The target is the Holliday junction branch migration complex subunit RuvA from Ureaplasma urealyticum serovar 10: MNYLVFKVIYANANVVIGEHNFIGYQIRVPKDYELEVNKFCKLYLYEYASIMPNKNLIIKDLYGFRTYNERLLFIDLISINSIGPKTAINILKYDINLIIDAIATKDVDFLATIKGVNQRSANLICDQLNYKYINKVSEKNPWAKELSIGLENLGYDKKDIEYAITKVKVDTQQNIDISEIIGCAIKEISLRHEN

The starting design is a 79-residue minibinder: DNNWEVDEVISFQLEDKNGRKYMSYLAIGEDGAEALFVDYEGESSKFTVKSFLKFVKENGLRFVSKEVEELVRELAEKE

Co-folded model of the target and the binder:
Amino acid sequence: MNYLVFKVIYANANVVIGEHNFIGYQIRVPKDYELEVNKFCKLYLYEYASIMPNKNLIIKDLYGFRTYNERLLFIDLISINSIGPKTAINILKYDINLIIDAIATKDVDFLATIKGVNQRSANLICDQLNYKYINKVSEKNPWAKELSIGLENLGYDKKDIEYAITKVKVDTQQNIDISEIIGCAIKEISLRHEN
Amino acid sequence: DNNWEVDEVISFQLEDKNGRKYMSYLAIGEDGAEALFVDYEGESSKFTVKSFLKFVKENGLRFVSKEVEELVRELAEKE
Repeated sequence: MNYLVFKVIYANANVVIGEHNFIGYQIRVPKDYELEVNKFCKLYLYEYASIMPNKNLIIKDLYGFRTYNERLLFIDLISINSIGPKTAINILKYDINLIIDAIATKDVDFLATIKGVNQRSANLICDQLNYKYINKVSEKNPWAKELSIGLENLGYDKKDIEYAITKVKVDTQQNIDISEIIGCAIKEISLRHEN
Repeated sequence: DNNWEVDEVISFQLEDKNGRKYMSYLAIGEDGAEALFVDYEGESSKFTVKSFLKFVKENGLRFVSKEVEELVRELAEKE
């Protein structure tokens, strides 16, 4: 099930009950999406099947997300063997951009602070998902192409350039000289190689 | 006020004097409980557990399940 448009019967921090075509759906959500009861809304859904170990029964749970990208991240997270839907829900309680940035910069220590995420699981998340999310940070930063060209002209390889793009933060409300951004990027690359 | 986590949702039926059945829900967590009633037009109303019992009585409704009624009354005493 990809998405559902439904009438909200109940909503709180972790559960939504929705009605569509006289069918009631219980939907597990990561956080309070502030849905209005008795109004229609859209959630992107994922059905997770599991086996009750002592009853030989299949249990199907519906997980719901406000955005398509939250649904994609949920699927990516549960594809990792050590990460089940409860842990993935705990991760998605955070702003998705914080999680994407942590994956993109391989911030294992931050991820390991999340309930249900130990150090090993945090490393697996970064190792398996970094390739997918590193470019999303680059696309968000309008200066990233110019920085990339500048660092390439200075002889830095693509690995160091991509790292620098994810680490250097620029206030987009203030125009900062590209020479200053390049300087910050060189410092970040140097710090990476010292450690 | 709804920052507590729901551990369990119990769906159940109420019945009026004419035998018409209505869906209701009981949402239960460590830090709270609340009840919902869905009317014949599909409109949902939310109640504290105590106010739900009052609503059920005032509208001539009865619980189809005795076990659910006992649970609702137990939760209402804890409010």

The site lies mainly on the target's N-terminal strands and nearby loops. Binder A27, E34 and L36 gather around target Y10, and binder Y25 lies against target I9 and I17. On one side, G42, E43 and S44 of the binder's fourth strand hydrogen bond with target K7, I9 and N38. On the other, the binder's N-terminal loop meets target N12, N14 and V15. Below, residues belong to the binder unless marked as the target's.

Structures and changes in binding are all computed, with nothing measured at the bench.

## Design 1

With N3->I + V6->T + E43->Q, predicted binding is reduced, and the start remains the running best. In the starting design, N3 only grazes target A13, while V6 rests against target N12 and V15 and makes a backbone hydrogen bond to target N14. E43 forms a salt bridge with target K7 and a hydrogen bond with target N38. The mutant cannot be placed reliably. Added polarity at 6 or lost charge at 43 could be responsible, but the effects cannot be separated.

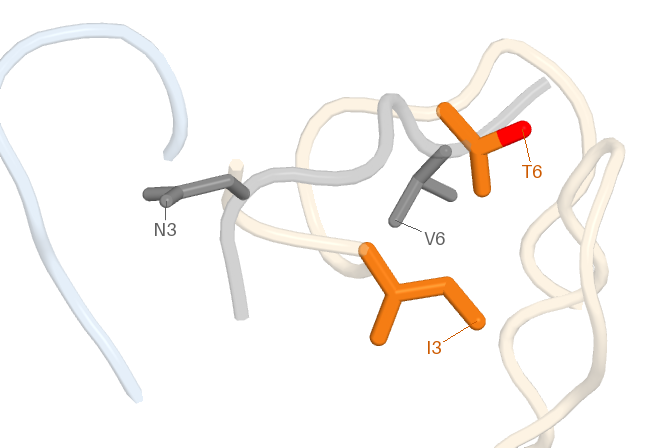
V6->T and N3->I, with the old binder overlaid on the new pose, old side chains gray and new ones orange; target residues, blue in other close-ups, are too distant to draw. These views use one predicted model apiece and draw its polar contacts as dashes; some don't hold up in repeat predictions, and the text doesn't count them.

## Design 2

V9->P reduces predicted binding and is dropped. V9, in the first strand, contacts target Q26, and the proline version has no dependable pose. Proline lacks a backbone NH and restricts the chain's geometry, so it probably disturbs the strand.

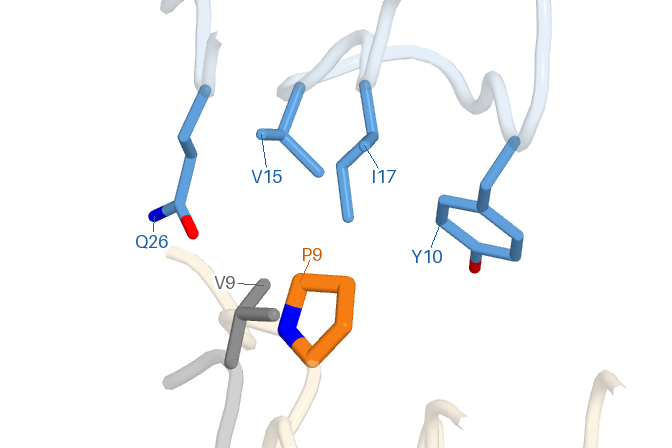
V9->P with target Y10, V15, I17 and Q26.

## Design 3

Y25->W leaves predicted binding about unchanged and is not kept. Either aromatic side chain reaches from the second strand to target I9 and I17, which suggests that both can cover this hydrophobic patch. Contacts shift elsewhere, with N2 and K46 reaching target Y10 and E34 packing less against it, for no net benefit.

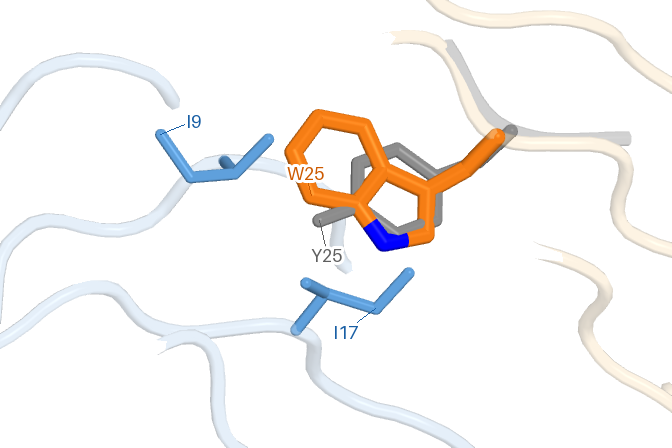
Y25->W with target I9 and I17.

## Design 4

For V6->I + G60->N, predicted binding is essentially unchanged, so the start still stands. I6 preserves valine's contacts and also reaches target Y10, suggesting room for a slightly larger branched hydrophobic residue. Loop position 60 has no lasting contact in either form. Elsewhere, N3 gains a hydrogen bond to target D32, while V9 leaves target Q26.

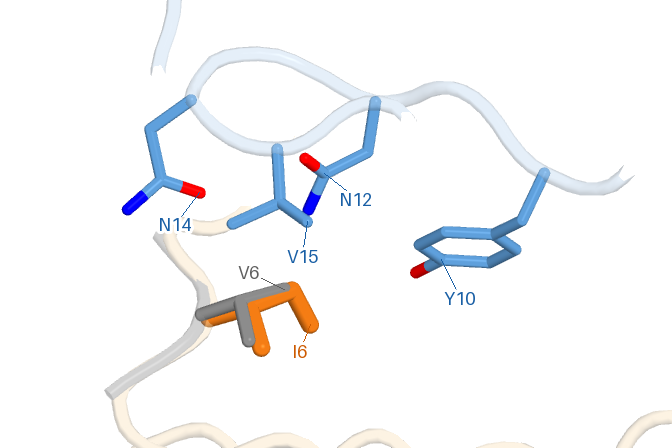
V6->I with target Y10, N12, N14 and V15.

## Design 5

E34->D + S44->P makes no appreciable difference to predicted binding, and neither mutation is retained. In the third strand, the shorter D34 still hydrogen bonds to target Y10. P44 gives up serine's hydrogen bonds to target I9 and N38, but lies against both and against target V37. Neighboring E43 loses its contacts, while N2, V9 and K46 gain some, so the gains and losses may cancel.

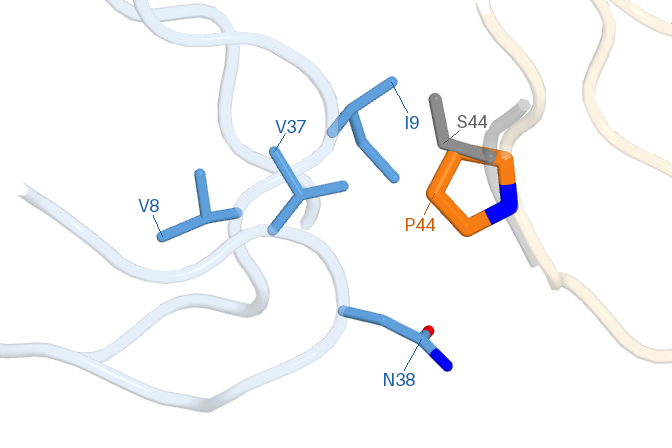
S44->P with target V8, I9, V37 and N38.

## Design 6

L36->V + E43->G + K57->E slightly improves predicted binding, and all three enter the running best. The smaller V36, in the third strand, still meets target Y10, and K46 now joins it there. G43 forfeits the salt bridge to target K7 and the hydrogen bond to target N38. Helix position 57 stays out of the interface. A better fit around target Y10 is plausible, but no single mutation can be credited.

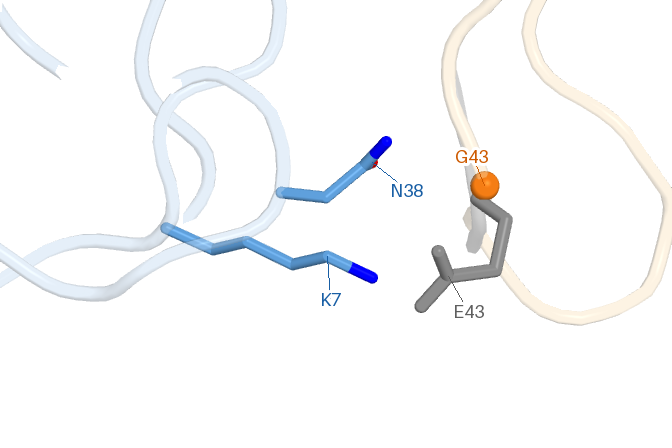
E43->G with target K7 and N38.

## Design 7

After V6->A, predicted binding is greatly reduced, so valine stays. V6 sits against target N12 and V15, whereas the alanine mutant finds no convincing placement. Since isoleucine is tolerated in design 4, the likely requirement is enough nonpolar bulk to seat this loop and support its backbone hydrogen bond to target N14.

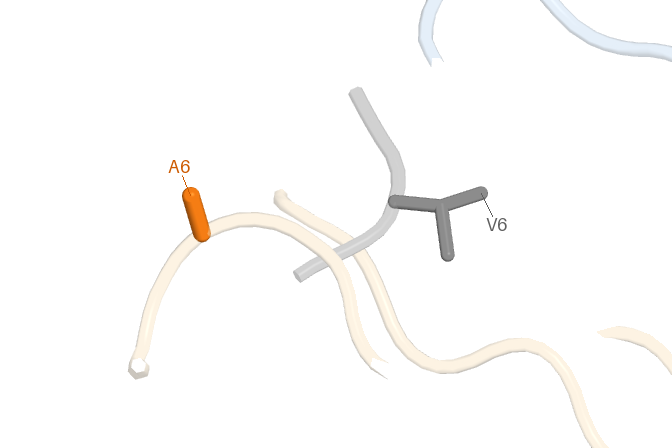
V6->A, with the old binder overlaid on the new pose and no target residue near enough to draw.

## Design 8

A27->M leaves predicted binding much the same and is set aside. Methionine at this second-strand position touches target Y10, as alanine does. Y25 picks up contact with target I9, but D1 comes near the like-charged target D32. The longer, flexible side chain seems to fit without adding much.

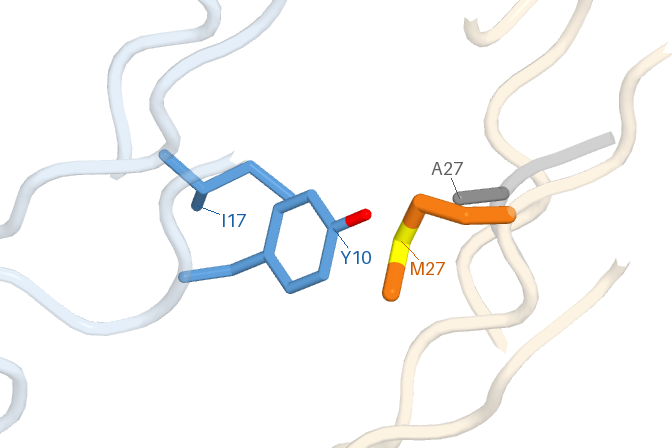
A27->M with target Y10 and I17.

## Design 9

Y25->F + E34->M sharply reduces predicted binding, and both are discarded. In the running best, Y25 contacts target I17, and E34 lies against target Y10 and hydrogen bonds to it. The mutant's pose is too uncertain to read. Methionine cannot replace the carboxylate as a good hydrogen bond acceptor, which is a plausible cause, although the missing hydroxyl at 25 may also matter.

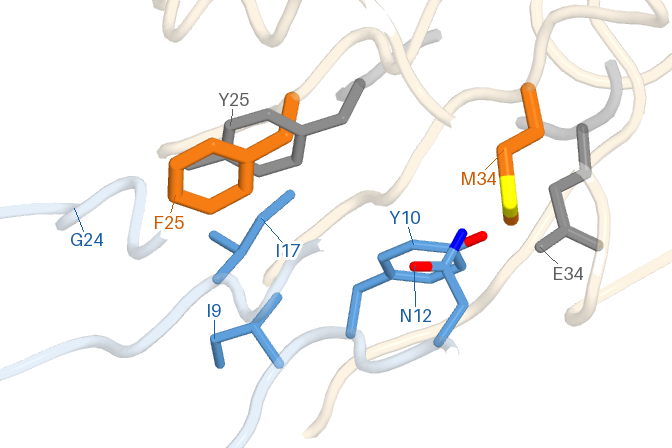
Y25->F and E34->M with target I9, Y10, N12, I17 and G24.

## Design 10

With A27->L, predicted binding is about unchanged, and the running best keeps alanine. Leucine maintains the contact with target Y10. Y25 gains target I9, while packing is lost between V6 and target N12 and between E34 and target Y10. As with methionine, the extra bulk appears to be simply tolerated.

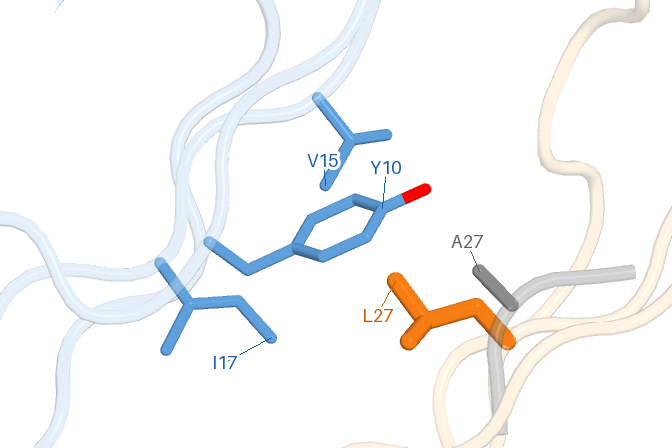
A27->L with target Y10, V15 and I17.

## Design 11

The reversion G43->E improves predicted binding and becomes the running best. Glycine hardly reaches target K7 or N38, whereas glutamate lies against target N38 and hydrogen bonds to it, as suits a carboxylate facing an amide. Y25 also regains target I9. This suggests that design 6 advances despite its glycine, through one or both of the other mutations.

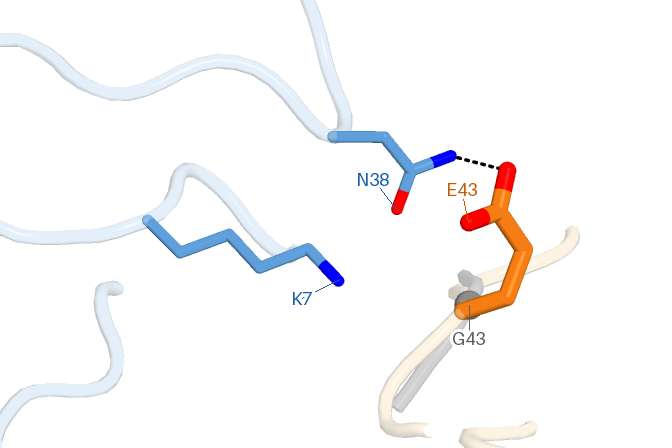
G43->E with target K7 and N38.

## Design 12

Predicted binding for E41->D + E43->T + K46->D is reduced, and none is carried forward. Loop residue 41 only brushes target K7 either way, and D46 in the fourth strand still touches target Y10. T43 loses the hydrogen bond and close contact with target N38, and Y25 slips off target I9. Threonine is probably too short, in line with design 11, though the charge reversal at 46 may contribute.

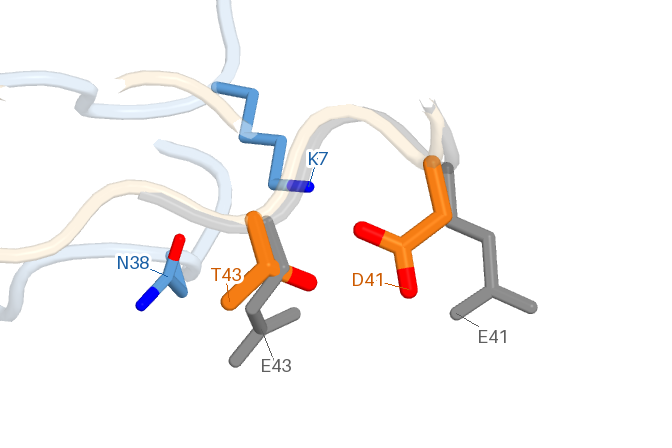
E43->T and E41->D with target K7 and N38.

## Design 13

D7->K + A27->L gives slightly improved predicted binding, and the pair joins the running best. Position 7, in the first strand, makes no persistent contact before or after, and L27 takes alanine's place against target Y10. W4 gains a backbone hydrogen bond to target N12, while E5 loses its salt bridge to target K93 and V6 and E34 lose some packing. Leucine alone is neutral in design 10, so the gain may depend on the lysine or on the restored E43.

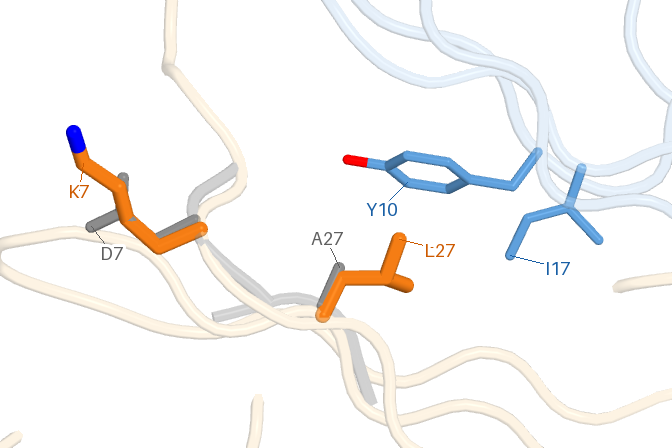
A27->L and D7->K with target Y10 and I17.

## Design 14

G32->R improves predicted binding a little and is kept. Neither residue at this loop position engages the target consistently, so direct contacts do not explain the result. The effect may be indirect, since N2 gains a backbone hydrogen bond to target N12 and V6 settles back against that same residue.

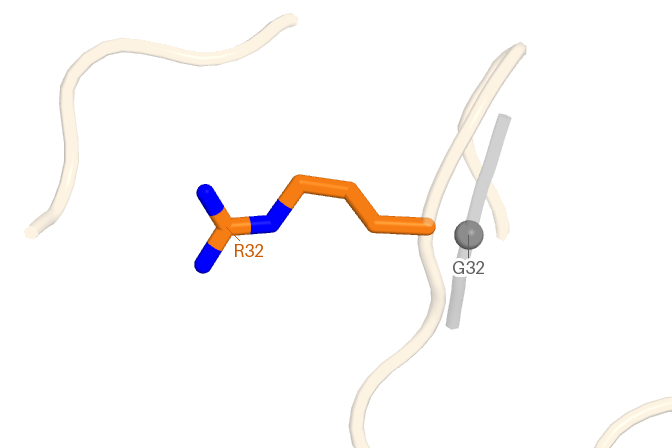
G32->R, with no target residue within drawing distance.

## Design 15

With L27->Y, predicted binding is strongly reduced, and leucine remains. L27 rests against target Y10, but the tyrosine mutant yields no trustworthy pose. Alanine, methionine and leucine all fit here, so a rigid ring with a polar tip is probably more than this space accepts.

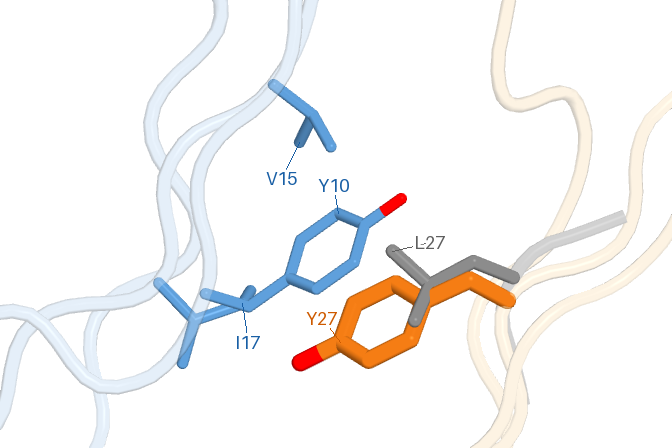
L27->Y with target Y10, V15 and I17.

## Design 16

N2->Y + S44->L brings a large reduction in predicted binding and is rejected. N2 uses its backbone to hydrogen bond with target N12 and A13. S44 hydrogen bonds to the backbone of target I9 and, through both backbone and side chain, to target N38. The new contacts cannot be assigned with confidence. Leucine removes the hydroxyl and may crowd a spot that accepts compact proline in design 5, but tyrosine could also disrupt the loop.

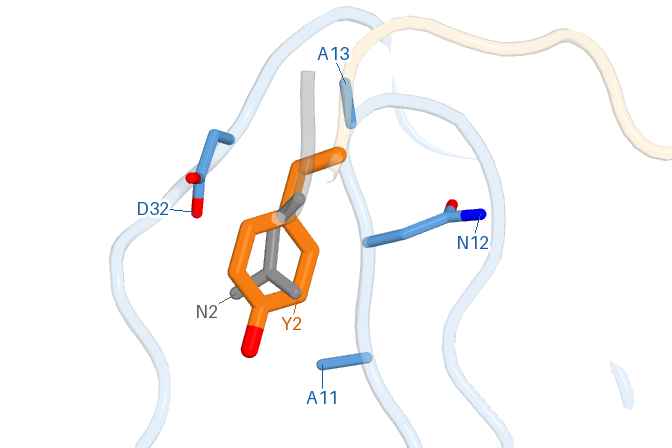
N2->Y with target A11, N12, A13 and D32.

## Design 17

Y25->W slightly improves predicted binding and is adopted. Tyrosine contacts target I9 and I17, while tryptophan keeps only target I17, so the contacts offer no clear reason for the gain. The same mutation is neutral in design 3, which suggests that its value depends on the surrounding sequence.

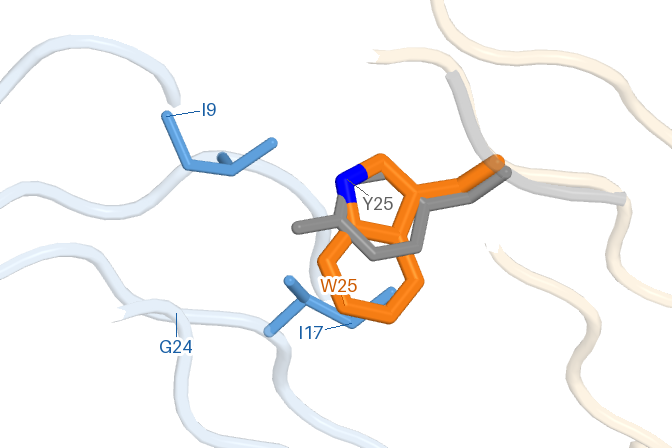
Y25->W with target I9, I17 and G24.

## The final design

Design 17 is the best overall: DNNWEVKEVISFQLEDKNGRKYMSWLLIGEDRAEAVFVDYEGESSKFTVKSFLKFVEENGLRFVSKEVEELVRELAEKE

It carries D7->K + Y25->W + A27->L + G32->R + L36->V + K57->E. Predicted binding is greatly improved over the start, and the interface is modelled with moderate confidence.

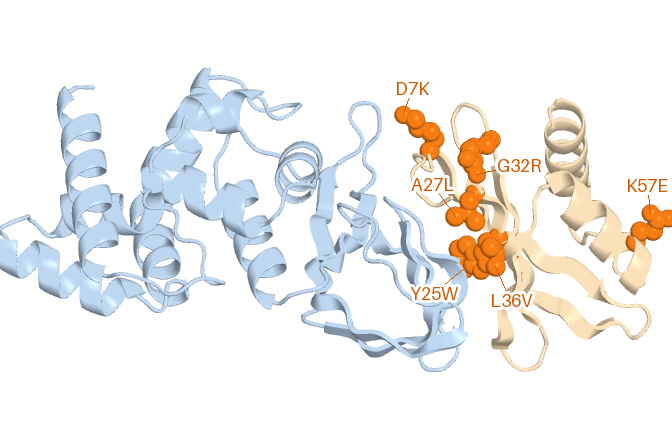
The whole final complex, with the target pale blue, the binder pale orange and side chains that differ from the start as orange spheres.

## What this target wants

The predictions favor a binder sheet that covers target I9, Y10 and I17 with mostly nonpolar side chains. L27, V36 and K46 surround target Y10, V38 meets target I9, and tryptophan or tyrosine at 25 covers target I17. An acidic residue at 34 supplies a hydrogen bond to target Y10.

At the polar edge, they favor glutamate at 43, which in the final model lies against target N38 and forms a salt bridge with target K7. Beside it, G42 hydrogen bonds through its backbone to target K7, and the small S44 bonds to target I9 and N38. At the other edge, valine or isoleucine at 6 sits against target V15, in a loop whose backbone bonds to target N12, A13 and N14.

The predictions disfavor alanine at 6, proline at 9, tyrosine at 27 and glycine at 43. Threonine at 6, loss of the acid at 34 or 43, phenylalanine at 25 and bulky residues at 2 or 44 also call for caution, though that evidence comes mostly from combined mutations.